User: A lone arginine sits among the helical residues of this site on an anti-sigma factor antagonist from Bacteroidota. What does the site want from an antibody Fv?

Target: MAFEQHISELSGFPCFSWSGNLLEKNQINETLLKAEHYAAEGKTKWMFNLTALQHLNSSGLNALIQLLTKARNAGGEAVLFGLNTRTREILTMTKLVSIFKVVDCAEDAVEFLNSN

Starting Fv: VH: QVQLQQSGAELVKPGASVKISCKASGYTFTDYFMNWVKQRPGKGLEWIGQILPWVDKTNYNGKFKGKATLTADKSSSTAYMQFSSLTSEDSAVYFCARFDLGDLGGLDYWGQGTTLTVSS VL: DIQMTQTTSSLSASLGDRVSISCRASQDISKAVNWYQQKPDGTVKLLIHYTSYLHSGVPSRFSGSGFGTDYSLTITNLEQEDIATYFCQQSYKLPSTFGAGTKLEIK

Modelled complex:
Amino acid sequence: MAFEQHISELSGFPCFSWSGNLLEKNQINETLLKAEHYAAEGKTKWMFNLTALQHLNSSGLNALIQLLTKARNAGGEAVLFGLNTRTREILTMTKLVSIFKVVDCAEDAVEFLNSN
Amino acid sequence: QVQLQQSGAELVKPGASVKISCKASGYTFTDYFMNWVKQRPGKGLEWIGQILPWVDKTNYNGKFKGKATLTADKSSSTAYMQFSSLTSEDSAVYFCARFDLGDLGGLDYWGQGTTLTVSS
Amino acid sequence: DIQMTQTTSSLSASLGDRVSISCRASQDISKAVNWYQQKPDGTVKLLIHYTSYLHSGVPSRFSGSGFGTDYSLTITNLEQEDIATYFCQQSYKLPSTFGAGTKLEIK
Repeated sequence: MAFEQHISELSGFPCFSWSGNLLEKNQINETLLKAEHYAAEGKTKWMFNLTALQHLNSSGLNALIQLLTKARNAGGEAVLFGLNTRTREILTMTKLVSIFKVVDCAEDAVEFLNSN
Repeated sequence: QVQLQQSGAELVKPGASVKISCKASGYTFTDYFMNWVKQRPGKGLEWIGQILPWVDKTNYNGKFKGKATLTADKSSSTAYMQFSSLTSEDSAVYFCARFDLGDLGGLDYWGQGTTLTVSS
Repeated sequence: DIQMTQTTSSLSASLGDRVSISCRASQDISKAVNWYQQKPDGTVKLLIHYTSYLHSGVPSRFSGSGFGTDYSLTITNLEQEDIATYFCQQSYKLPSTFGAGTKLEIK
């Protein structure tokens, strides 16, 4: 269950698709480097596709916070989709859902990024 | 490995304040909610509240709002719980416990507990 | 607040037995139930999270099940080290709440 990243673009927005287990911050070092490259090009609105992510812990969620912060510090935004139902419930319960922009599917993510 | 080391037992008088510490090691302290749990004989376990140091987010059980204050020192990887206006009802064992926000949840590692005795 | 009820406060069983400990929530909690073991020396460990997922390092003779409002922890092939108090906890809504505990003794 190795962590893997696939990078694509949807409707002009970078999309980081993750699979496997995200349990340690250093697993996203490649994502961070690519995100910095996109920010330098003026592309600061990012999508994260978590549909194929099997397990995610607090370290993985904090890695997402770092990427969200990087997008917002560059004047952009990050949006997540494919987050499993249980993790969404935990974020709601702990009152952290407002820190993350979570939507149900890629189409909703594109709509959000076009309007914001 | 993950360890949560709590400060030692406290014996205090009614009306006093006390601050209990929980030093974390073996993981990135700021990534996880630190939770606090009260245990009195016959009352079971009561959740007091939680703090996430990375974003300085706190959530409290309404029963303990105004009674307990949760803080964290990122540089020392230490969480604190301060009680004010102590009464005999506050005599208990207090645990810190780490909450994993991940897809399964749960208080996955616990401190050894700190006994607080409030007596005149 | 969501009340978690463990109606059995103590339970006595023999080595090698199978026991089940029940926990009932005052409302549907969407399987957000965790189980903890507290040894006589006071140390607390997570056994099961999210109804049925075994925490790392926990023996496979522990298992959990349930849905809606009714949940249980099952221990098979009881061993001496299983002498403890077992607590359920809901992590569905704040404040998180615990059952009163079930003390297991080996006769």

Model: Every structure and binding effect here is computed, not measured. HC and LC mark the antibody's heavy and light chains, each numbered sequentially. In the starting baseline, HC Asp31 pairs with target Lys25, while HC Leu101 lies against target Leu61 and Ile90.

User: What is the predicted binding consequence of HC p.Trp54Thr with LC p.Tyr92Lys?

Model: Improvement, and this mutant becomes the baseline. In CDR-H2, tryptophan covers target Asn62, Ile65 and Gln66, whereas threonine keeps only Asn62. In CDR-L3, a tyrosine grazing target Met93 becomes a lysine salt-bridged to target Glu89. That charge pair plausibly helps, but neither swap is tested alone.

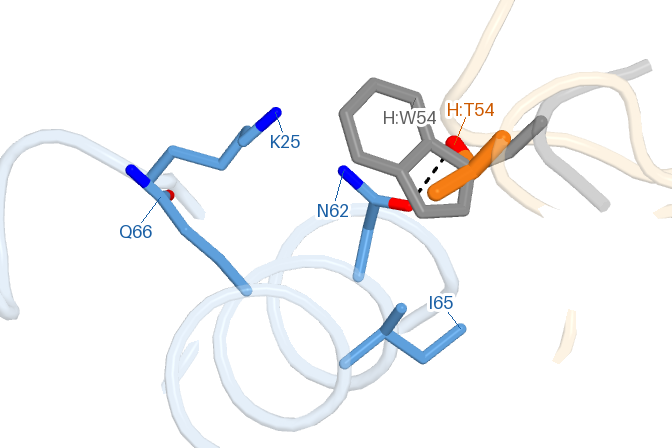
HC p.Trp54Thr near target Asn62, Ile65 and Gln66, with the old side chain gray, the new one orange and target residues blue. Each close-up shows one of several predicted models, with close polar atoms joined by dashes; the description keeps to bonds found in a majority of the models.

User: Is predicted binding lower or higher after HC p.Val55Ile, HC p.Gly102Asp and LC p.Ala32Ile?

Model: Higher, so all three join the baseline. HC Ile55 meets target Ile65, where valine meets Ile99. Replacing residues with only faint contacts, HC Asp102 hydrogen-bonds to target His55 and LC Ile32 rests against target Glu89. HC Asp103 also gains a salt bridge to target Arg86, although some contacts elsewhere disappear. The credit may be shared.

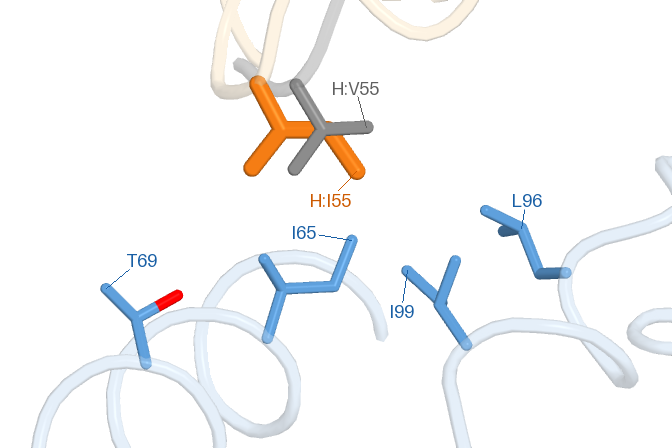
HC p.Val55Ile beside target Ile65, Thr69, Leu96 and Ile99.

User: True or false: LC p.Val33Leu would cost some binding.

Model: False; predicted binding is about the same. Neither side chain at this CDR-L1 position touches the target consistently. The baseline keeps valine.

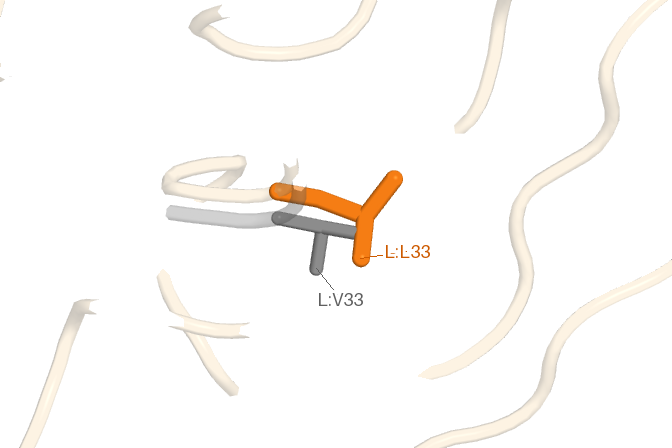
LC p.Val33Leu, with no target residue close enough to draw.

User: With HC p.Thr54Met, p.Lys57Leu and p.Asp102Gly, would the complex be more or less stable?

Model: Far less stable in the model, so the baseline stands. Methionine reaches target Asn62, Ile65 and Gln66, and leucine settles on target Leu96 and Ile99, where lysine makes little contact. However, the hydrogen bonds from HC Thr54 to target Asn62 and from HC Asp102 to target His55 vanish. Extra packing may not repay those losses.

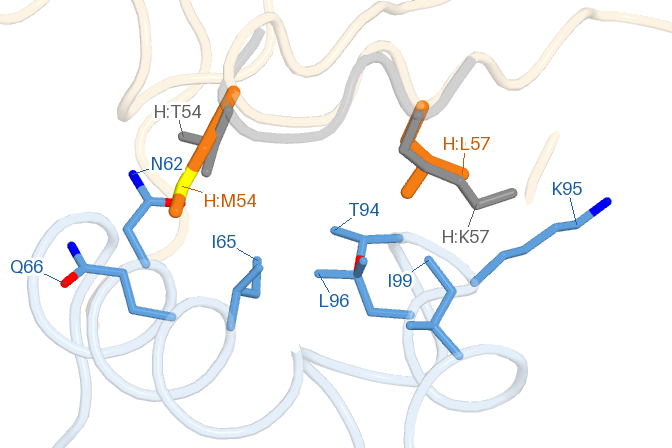
HC p.Thr54Met and p.Lys57Leu with target Asn62, Ile65, Gln66, Leu96 and Ile99.

User: Tighter or looser binding after HC p.Tyr32Ser?

Model: Much looser, by prediction. This CDR-H1 tyrosine leans on target Ser58, which the short serine hardly reaches. The backbone hydrogen bond from HC Leu101 to that same residue also goes, suggesting that the ring helps seat neighboring CDR-H3. Tyrosine stays.

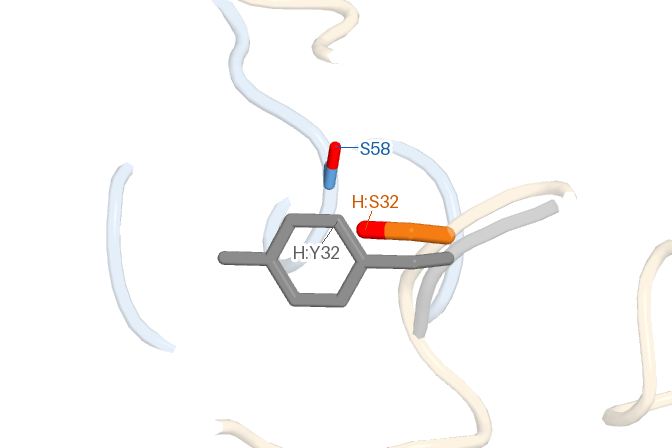
HC p.Tyr32Ser next to target Ser58.

User: How would you sum up the binding effect of HC p.Asp100Pro, p.Leu101Ile and p.Leu104Lys?

Model: A steep predicted decline, so none of these CDR-H3 swaps is kept. Proline, like aspartate, only skims target Ser58. Isoleucine keeps the backbone hydrogen bond to that serine but stops packing against it. Lysine abandons leucine's contacts with target Arg86 and Glu89, and the salt bridges to both disappear. Positive charge near the arginine may be unwelcome, though the effects cannot be separated.

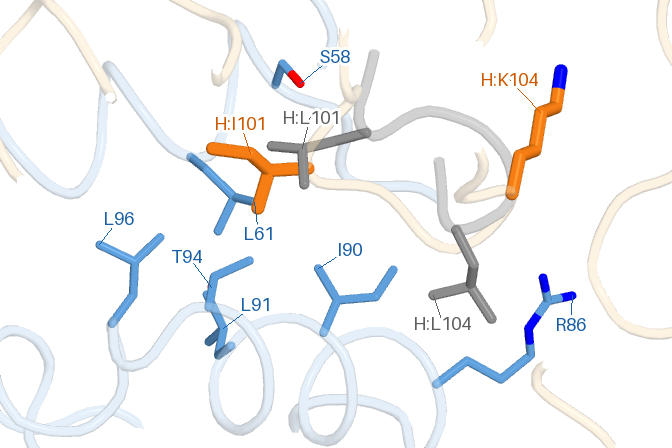
HC p.Leu101Ile and p.Leu104Lys with target Ser58, Leu61, Arg86 and Ile90.

User: Does LC p.Ser91Trp leave binding lower or higher?

Model: Lower, as modelled, and serine stays. Tryptophan presses on target Met93, which serine only brushes, but LC Lys92 loses its packing against target Glu89. The bulky ring may disturb its neighbor.

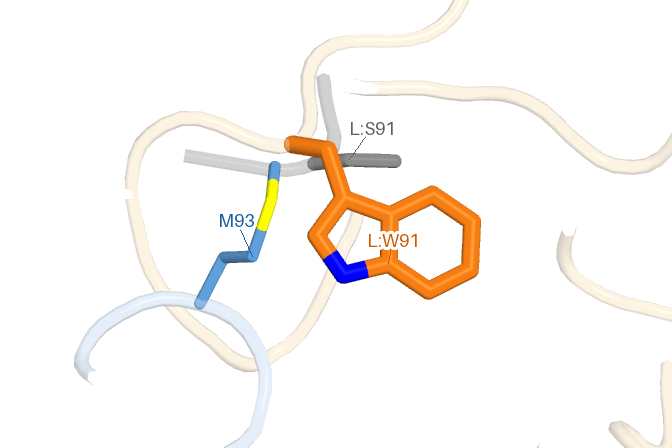
LC p.Ser91Trp beside target Met93.

User: True or false: HC p.Lys57Leu with LC p.Ile32Ala would sacrifice binding.

Model: True, predicted binding falls, and the baseline holds. Leucine fits more closely than lysine against target Lys95 and Leu96, but alanine gives up isoleucine's contact with target Glu89. The bridge from HC Asp103 to target Arg86 also breaks. These losses may outweigh the new packing.

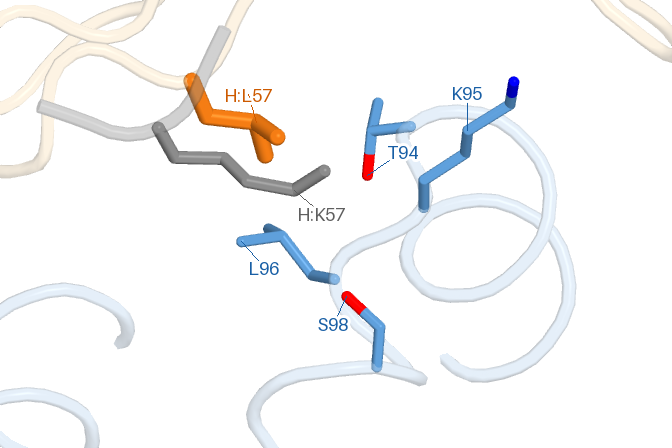
HC p.Lys57Leu near target Thr94, Lys95, Leu96 and Ser98.

User: If LC p.Ile32Lys goes in, is the complex more or less stable?

Model: Much less stable, computationally, so isoleucine remains. Lysine trades packing against target Glu89 for a salt bridge to it. Meanwhile, HC Leu104 and LC Lys92 stop packing on that glutamate, and HC Asp103 loses its bridge to target Arg86. A second lysine here seems to disrupt more than it adds.

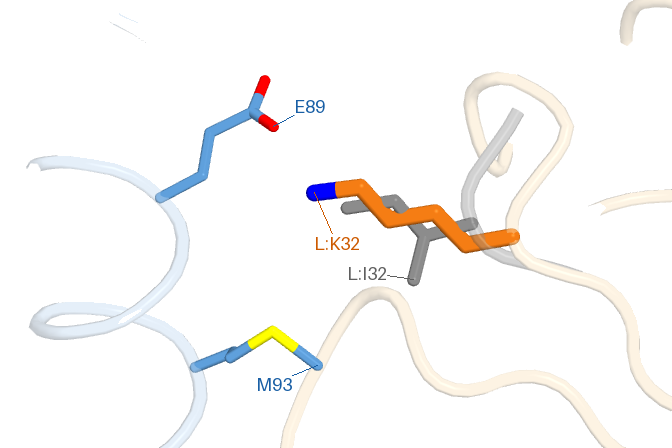
LC p.Ile32Lys with target Glu89 and Met93.

User: Tighter or looser after HC p.Ile55Pro and p.Phe99Lys?

Model: Far looser is the prediction, and both are dropped. In the baseline, isoleucine contacts target Ile65 and phenylalanine contacts target Met93. The mutant cannot be placed reliably on the target, so there are no new contacts to explain the result.

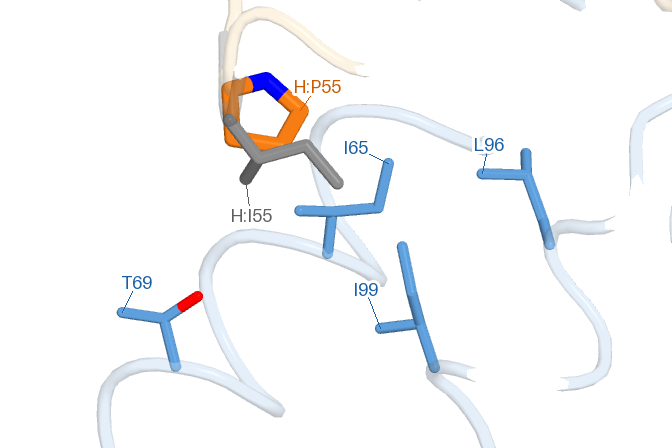
HC p.Ile55Pro with target Ile65, Thr69, Leu96 and Ile99.

User: Briefly, what is the binding consequence of HC p.Ile55Gln?

Model: A large computed decline, leaving the baseline unchanged. Both side chains lie against target Ile65, so the contacts alone do not explain it. A polar amide may be a poor partner for that hydrocarbon surface.

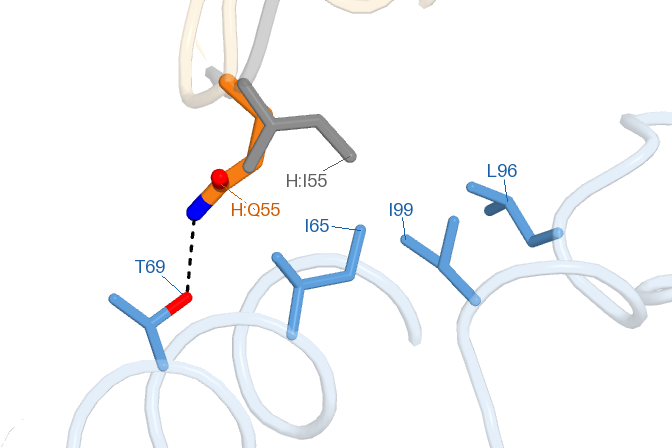
HC p.Ile55Gln near target Ile65 and Ile99.

User: Is binding lower or higher with HC p.Asp103Asn?

Model: Predicted to be lower, so aspartate stays. Asparagine is similar in size but neutral, and the salt bridge to target Arg86 fades to a glancing contact. HC Leu104 also loses its packing there. This points to the charge itself being useful.

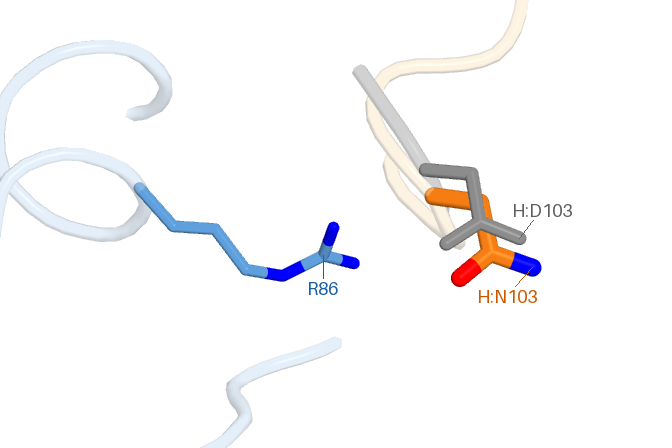
HC p.Asp103Asn beside target Arg86.

User: True or false: HC p.Lys57Phe would cost some binding.

Model: False; it gains predicted binding and becomes the baseline. Lysine merely grazes target Lys95, Leu96 and Ser98, whereas phenylalanine rests on Lys95, Leu96 and Ile99. The ring probably suits this largely nonpolar patch, and removing a positive charge near the target's lysine may help too.

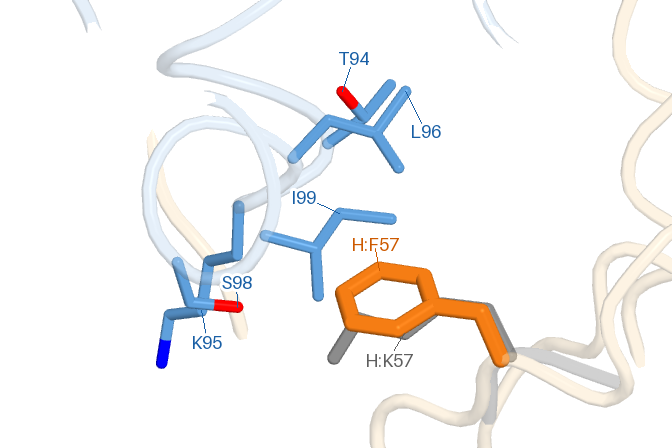
HC p.Lys57Phe with target Lys95, Leu96, Ser98 and Ile99.

User: Would HC p.Phe57Leu with LC p.Leu94Tyr make the complex more or less stable?

Model: Far less stable, by prediction, and neither is kept. HC Leu57 retains target Leu96 and Ile99 but loses Lys95. LC Tyr94 preserves leucine's contact with that lysine and adds a hydrogen bond to the target's Met93 backbone. Elsewhere, HC Phe33 loses target Leu96, and LC Lys92 stops packing on target Glu89. Either swap could be responsible.

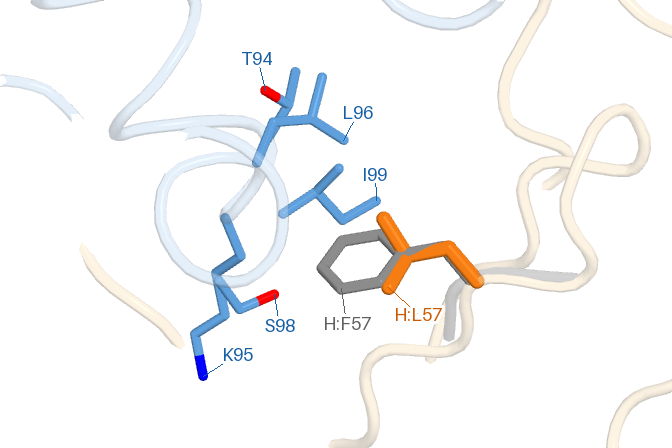
HC p.Phe57Leu near target Lys95, Leu96 and Ile99.

User: Tighter or looser with HC p.Thr30Asp, HC p.Gln50Asn and LC p.Ile32Asp?

Model: Much looser in the model, so the baseline stands. Both HC positions have marginal contact at most, before and after. LC Asp32 bridges to target Arg86, but puts negative charge beside target Glu89, isoleucine's packing partner. LC Lys92 loses its bridge to that glutamate. Repulsion is a plausible contributor, though it is not isolated.

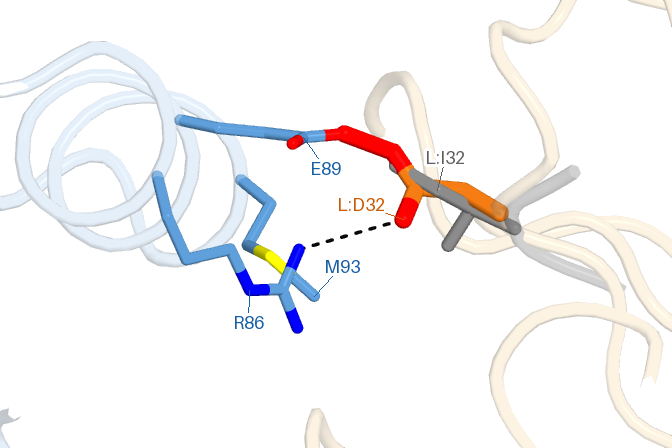
LC p.Ile32Asp with target Arg86, Glu89 and Met93.

User: Which design comes out best overall?

Model: The one carrying HC p.Trp54Thr, p.Val55Ile, p.Lys57Phe and p.Gly102Asp with LC p.Ala32Ile and p.Tyr92Lys. It is predicted to bind far better than the start, with a confidently modelled interface.

Final Fv: VH: QVQLQQSGAELVKPGASVKISCKASGYTFTDYFMNWVKQRPGKGLEWIGQILPTIDFTNYNGKFKGKATLTADKSSSTAYMQFSSLTSEDSAVYFCARFDLDDLGGLDYWGQGTTLTVSS VL: DIQMTQTTSSLSASLGDRVSISCRASQDISKIVNWYQQKPDGTVKLLIHYTSYLHSGVPSRFSGSGFGTDYSLTITNLEQEDIATYFCQQSKKLPSTFGAGTKLEIK

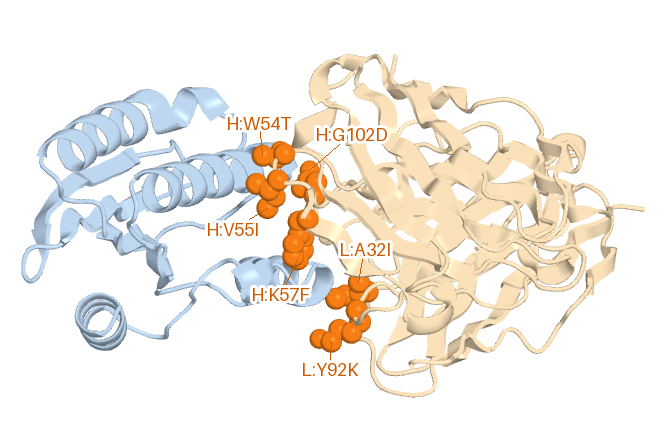
The final complex, with the target pale blue, the antibody pale orange and changed side chains as orange spheres.

User: So what does this target want?

Model: The predictions favor nonpolar side chains on its nonpolar patches: HC Phe57 on target Leu96 and Ile99, HC Ile55 on target Ile65, and HC Leu101 on target Leu61 and Ile90. They also favor the HC Tyr32 ring against target Ser58. Nearby, HC Asp31 pairs with target Lys25, and HC Thr54 hydrogen-bonds to target Asn62.

Target Arg86 and Glu89 appear best served by one opposite charge each, HC Asp103 and LC Lys92 respectively, with HC Leu104 and LC Ile32 packed alongside.

The predictions discourage charge at LC position 32, a bulky ring at LC 91, a polar amide at HC 55, and neutralizing HC 103. An added contact tends not to pay when it displaces established ones.